Researcher: The target is toxin HigB-2: MSHPPGFRPERLLTFIQVPPFPGQFHRLKLTDEDLRGIEITILDDPRQGVVVAGTHGLRKMRFARRGSNAGKSGAYRIFYLHLEEYGTVFLWAIILKGEAENLSAADREAIGRQVLRARQALERGVE

The starting nanobody, numbered sequentially along its chain, is: DVQLQASGGGSVQAGGSLRLSCVASQNISSINAIGWYRQVPGSQRERVALIYKGEPDYAGSVEGRFTISRDNAKNSIYLQMNNLKPEDSAVYYCRAYVRGDYWGQGTQVTVSS

Modelled complex:
């Protein structure tokens, strides 16, 4: 009824870490538990983040560690790209509030070029 | 597509218990993101309990009172809700994220003082 023959219904939304996220995550001393929290927050609503100008679809969301005293606004900013048609989220950057609230113009431009290349690569692979 | 059928809602007094059930139309043993959300009219839907990558995650407001479980043989998940409070009144939806985002039709839970 609900799927073609040979269907394997077990696929999750895929999370892929891309630079600079892994290095930033490590420097912030975040744990696997924190990564799980980030992933679950995105799973709740992948479109919750505000689209960042000049990045061709990168989104920014706030994140607070479980049990932290960082306040209601969240201590961290997560930059991610949700490609709905591919069931994929790219985790692109994570910064601590107070270090920088936003990506620099240069960073936004660089990430925007990477986003365009990633979209184009996926489109060619789906051909 | 995964079809989800929620049941087990009802009215109870504060301090009471209910068990919600959600039956899936297909095998759920390999689904890594499946669980329960709730919504009060006029508010955003909130996560109550989620089994993600084999581990349960609970909202702080329900920790210690609610238990999510999975029975793969019956293609079902359950939410055991103990020590219910009026604040738990909501429509409860089961949800699965497989190759898409699938929601049950909801089941009403009403907790009276």

Modeller: All structures and changes in binding here are predicted, not measured.

Researcher: What do binder changes N32→S and A33→L in CDR1 do alongside L50→M and K53→H in CDR2?

Modeller: The variant scores below the starting design, our incumbent. S32 and M50 retain contact with target L12 and I40, and L33 settles against target L43. However, K53's salt bridge to target E39 disappears and binder Y97 leaves L43; either loss could matter.

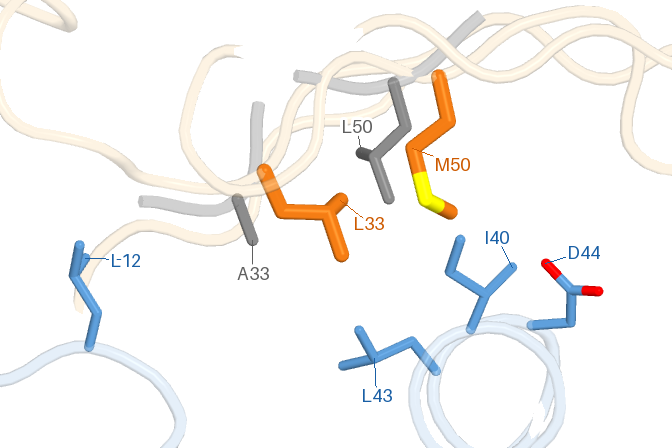
L50→M and A33→L near target L12, I40, L43 and D44, with old side chains gray, new ones orange and target residues blue. In every panel, a dashed line is a polar contact in that particular model; the text goes by what most predictions agree on, which may be fewer bonds.

Researcher: And I31→L in CDR1?

Modeller: It is predicted to be tolerated, without gain. I31 has no stable contact, and leucine only grazes target L12.

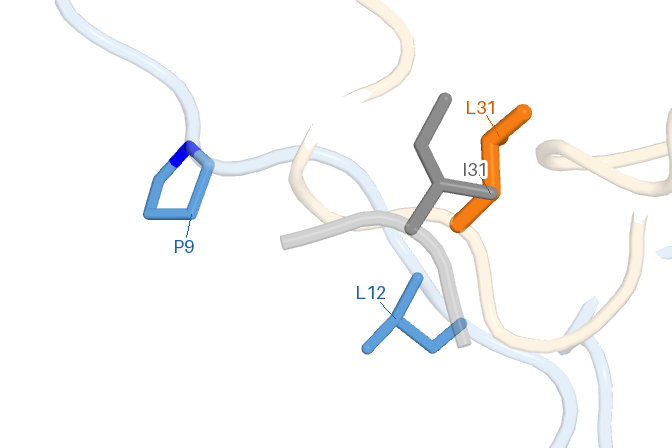
I31→L near target P9 and L12.

Researcher: What about I31→M, Y52→M, D57→Q and R95→K, across all three CDRs?

Modeller: They score far below the incumbent, with no reliable placement. Originally, Y52 lies along the target's R36–L43 helix, D57 pairs with target R66, and R95 hydrogen-bonds to target L43's backbone. No single change can be blamed.

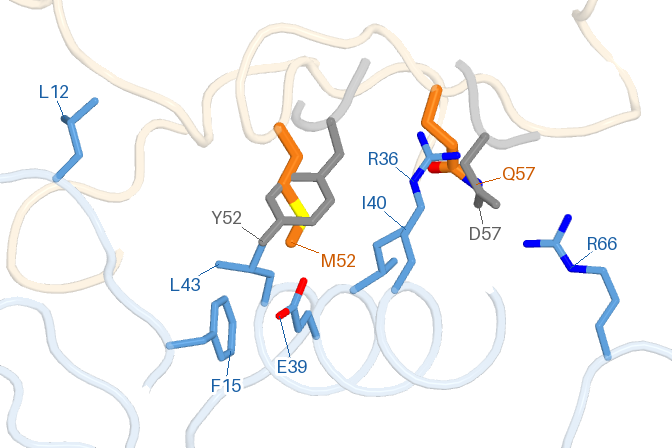
Y52→M and D57→Q near target R36, E39, I40, L43 and R66.

Researcher: How do Q26→M, S30→K and N32→Y in CDR1 fare with P56→E in CDR2?

Modeller: The set is predicted to be damaging. Y32 keeps asparagine's contact with target L12, K30 brushes it, and binder E55 gains a salt bridge to target R36. These contacts don't explain the decline.

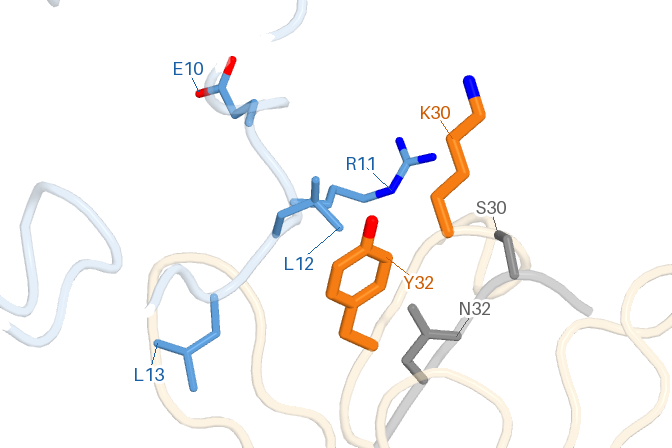
N32→Y and S30→K near target E10 through L13.

Researcher: And N32→H and L50→R, with Y97→R and V98→A in CDR3?

Modeller: This variant scores far below the incumbent and cannot be placed with confidence. L50 previously covers target I40, and Y97 meets target L13 and L43. Arginines plausibly suit that nonpolar surface poorly, though the other changes may contribute.

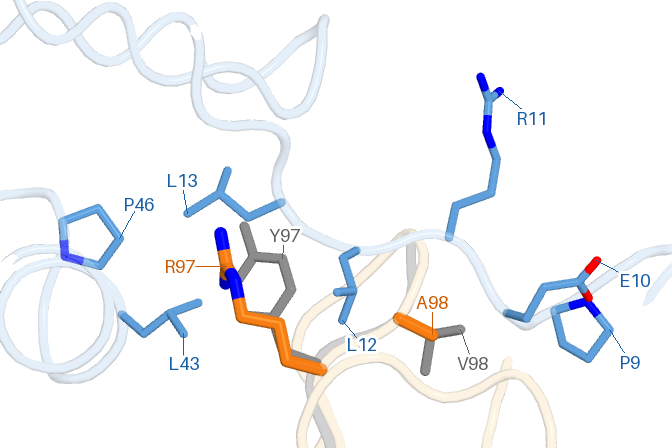
Y97→R and V98→A, overlaid on the earlier pose, near target R11, L13 and L43.

Researcher: What does Y52→I do alone?

Modeller: It is predicted to be damaging. Tyrosine spans target R36, E39, I40 and L43, hydrogen-bonding to E39 and, through backbone, R36. Isoleucine retains only L43. Despite new contacts elsewhere, the ring's reach and hydroxyl seem hard to replace.

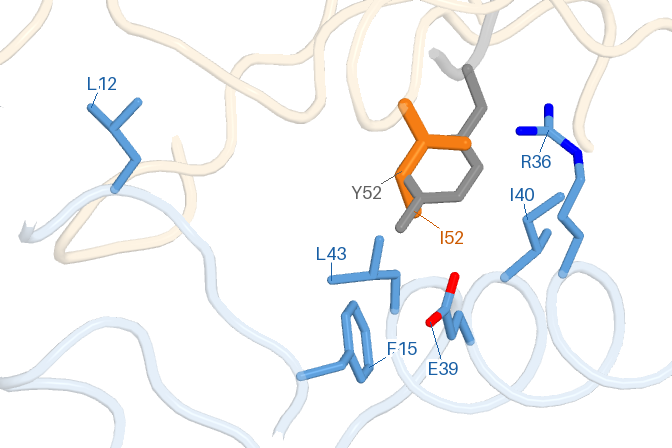
Y52→I near target R36, E39, I40 and L43.

Researcher: What of N32→Y, E55→G, P56→I and V98→Y?

Modeller: Together they score below the incumbent. The binder shifts, and Y32 trades target L12 for L13, E84 and G87. Position 98 loses target R11, while binder Y37 and L50 lose packing against target D44 and I40, possibly outweighing the gains.

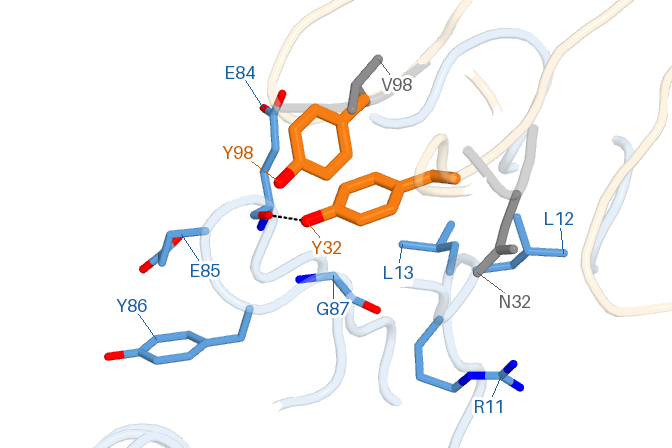
N32→Y and V98→Y near target R11, L13, E84 and G87, with the old binder overlaid on the new pose.

Researcher: And S30→A?

Modeller: It scores level with the incumbent. Neither side chain holds a contact with the target.

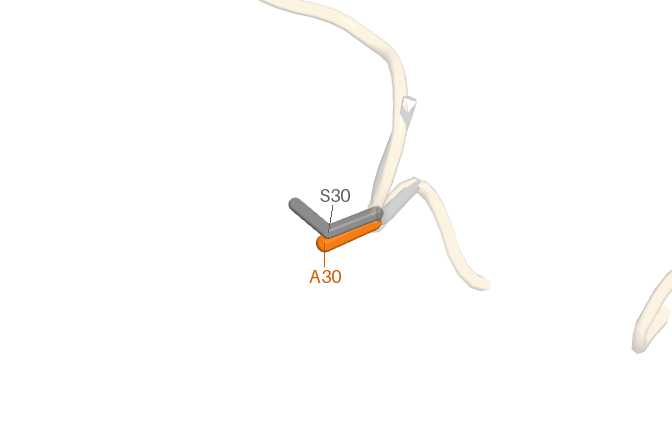
S30→A, with the old binder overlaid on the new pose and no target residue close enough to draw.

Researcher: How does Y97→I fare?

Modeller: It is predicted to be advantageous, and this variant becomes the incumbent. Tyrosine touches target L13 and L43; isoleucine keeps just L43. A compact aliphatic group may fit better here, though the contacts alone don't show why.

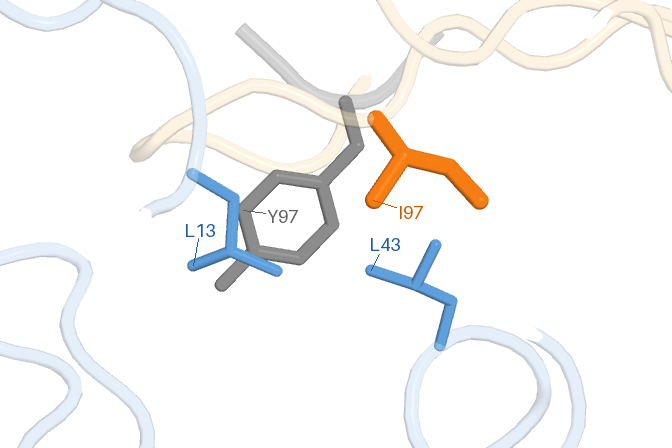
Y97→I near target L13 and L43.

Researcher: What about S30→N, I31→L, E55→I and V98→T?

Modeller: The variant scores above the incumbent, so all four carry forward with I97. Position 55 trades a backbone hydrogen bond for packing against target R36. Position 98 leaves its current partner, target E10, and skims R11 through L13, while 30 and 31 remain peripheral. Binder N32 gains target L13 and L43. Binder R95 exchanges its bond to L43 for a salt bridge with target D44, although binder R47 loses packing there. The benefit may be indirect, and no one change can claim it.

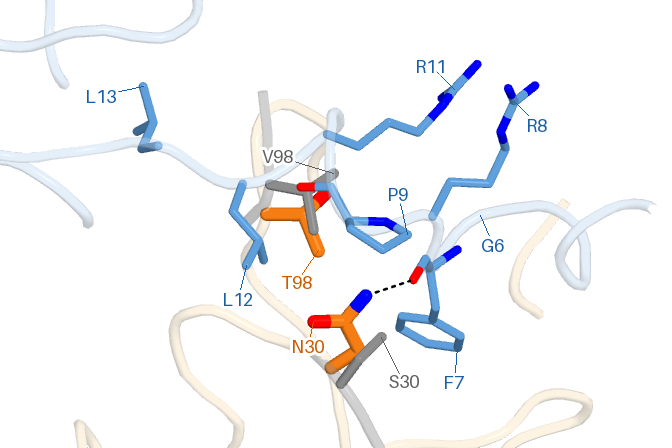
V98→T and S30→N near target F7, R11, L12 and L13.

Researcher: And N30→V?

Modeller: The prediction is essentially unchanged, so N30 stays. Polar or nonpolar, the residue just brushes target L12.

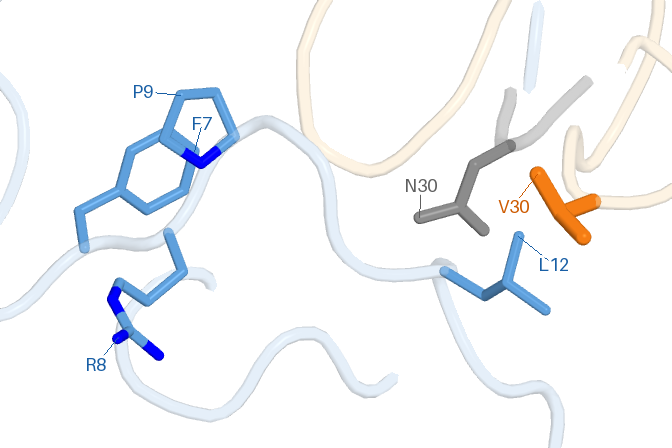
N30→V near target F7, R8, P9 and L12.

Researcher: What does L31→V do?

Modeller: It is predicted to be tolerated but is not kept. Both residues make only glancing contact with target L12.

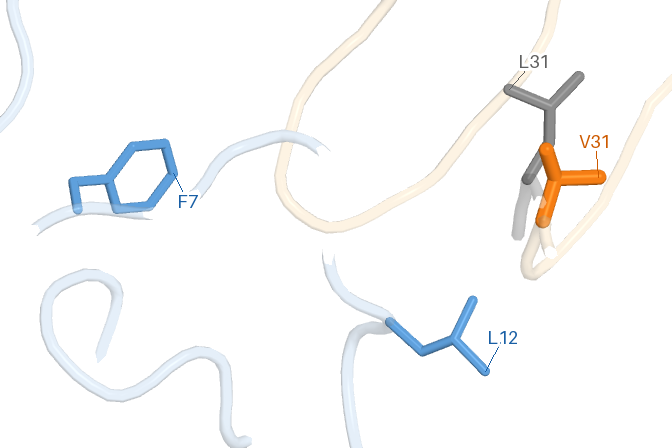
L31→V near target F7 and L12.

Researcher: How about Y52→N, P56→D, D57→E and R95→N?

Modeller: These are predicted to be severely damaging, leaving no trustworthy pose. They remove the ring lying against the target helix and the arginine paired with target D44, and lengthen the acid facing target R66. Their effects cannot be separated.

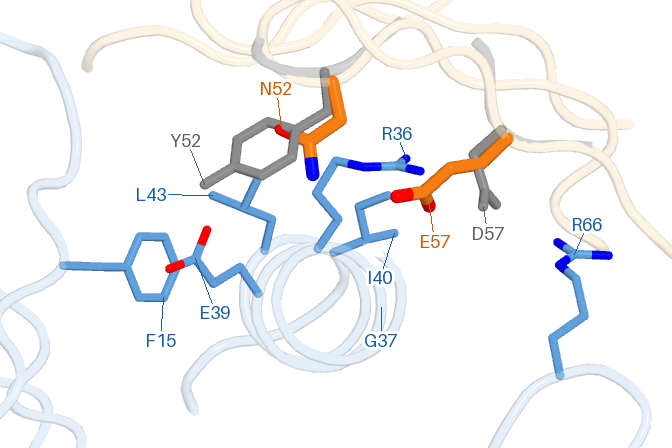
Y52→N and D57→E, overlaid on the earlier pose, near target R36, E39, I40 and R66.

Researcher: And Q26→F?

Modeller: It scores about the same, and Q26 stays. Phenylalanine reaches target F7 where glutamine has no partner, so an added contact need not help.

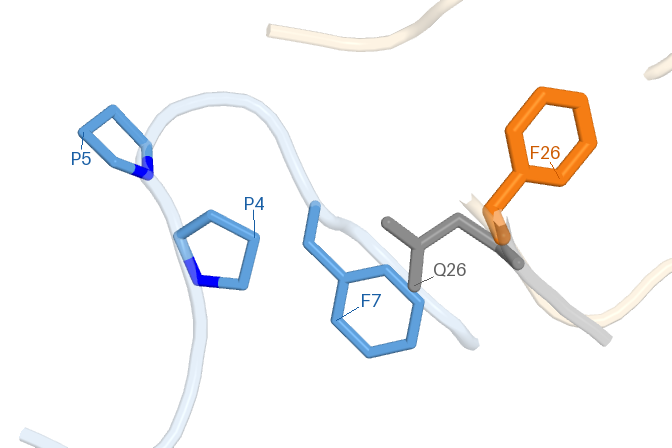
Q26→F near target P4, P5 and F7.

Researcher: What if Q26→F comes with N27→V in CDR1, A59→D in CDR2 and Y102→T in CDR3?

Modeller: That combination scores below the incumbent. Of these residues only F26 engages the target, again at F7. The pose moves, separating binder N32 from target L13 and L43 and breaking binder R95's salt bridge to target D44, which may explain the drop.

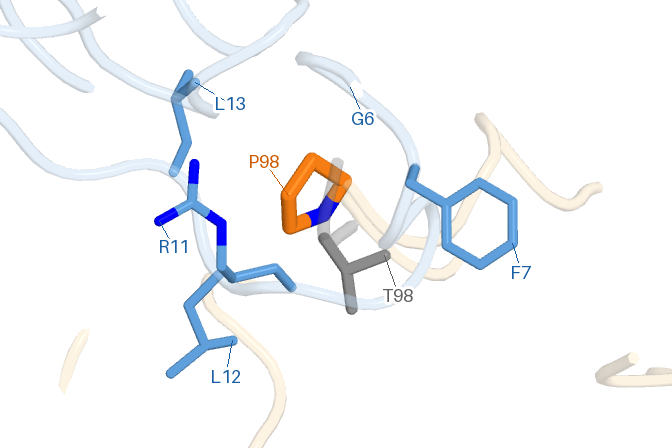
T98→P, the change discussed next, near target F7, R11, L12 and L13.

Researcher: What does T98→P do in CDR3?

Modeller: It scores far below the incumbent. Both residues skim target R11 through L13, but neighbouring binder R99 loses target L12 and G87. Proline's constrained backbone may distort the loop.

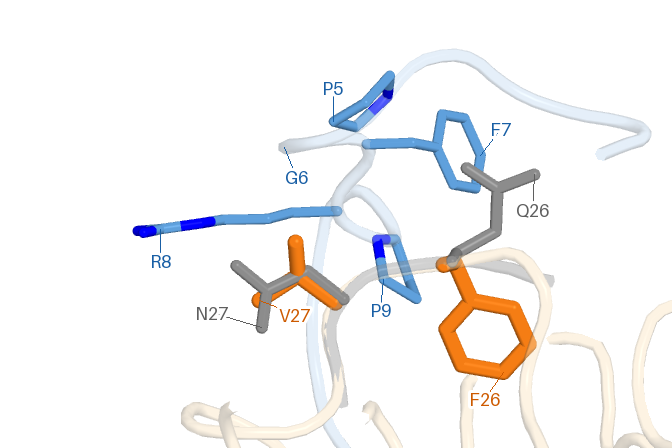
Q26→F and N27→V near target P5 through P9, with the old binder overlaid on the new pose.

Researcher: And I97→F?

Modeller: The change is predicted to be damaging. Phenylalanine still meets target L43, but binder N32 no longer does. With tyrosine also scoring below isoleucine, an aromatic ring may crowd this spot.

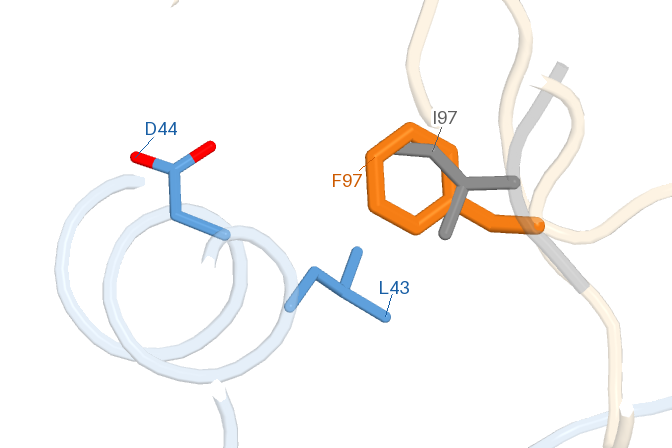
I97→F near target L43 and D44.

Researcher: Which design comes out best overall?

Modeller: The one carrying S30→N, I31→L, E55→I, Y97→I and V98→T, which scores above the start and has a confidently predicted interface: DVQLQASGGGSVQAGGSLRLSCVASQNISNLNAIGWYRQVPGSQRERVALIYKGIPDYAGSVEGRFTISRDNAKNSIYLQMNNLKPEDSAVYYCRAITRGDYWGQGTQVTVSS

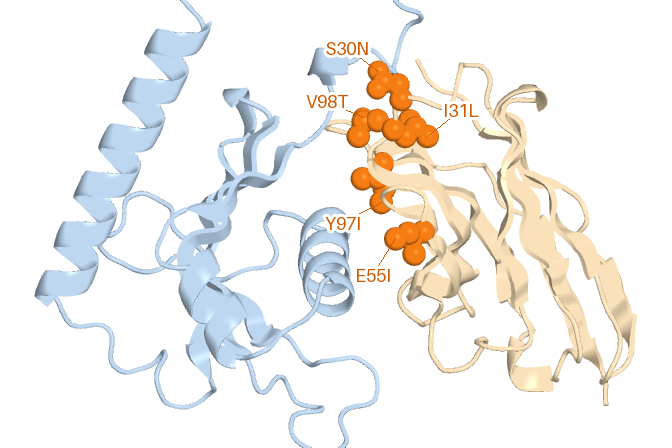
The final complex, with the target pale blue, the binder pale orange and side chains differing from the start as orange spheres.

Researcher: What does this target want from a binder?

Modeller: The predictions favor nonpolar cover for target I40 and L43: binder L50, a broad tyrosine at 52, and isoleucine over an aromatic at 97. Complementary charges surround that patch, with binder K53 facing target E39, binder R47 and R95 facing target D44, and binder D57 and E63 facing target R66, though none is tested alone. Framework Y37 also hydrogen-bonds to D44, and binder I55 rests against target R36. Binder N32 and R99 hold the target's R11–L13 loop through packing and hydrogen bonds to its backbone.

Binder positions 26, 30 and 31 accept the single changes tried. The predictions argue against proline at 98, replacing Y52 with something smaller, and combinations that put charge on the nonpolar patch or remove its surrounding salt bridges.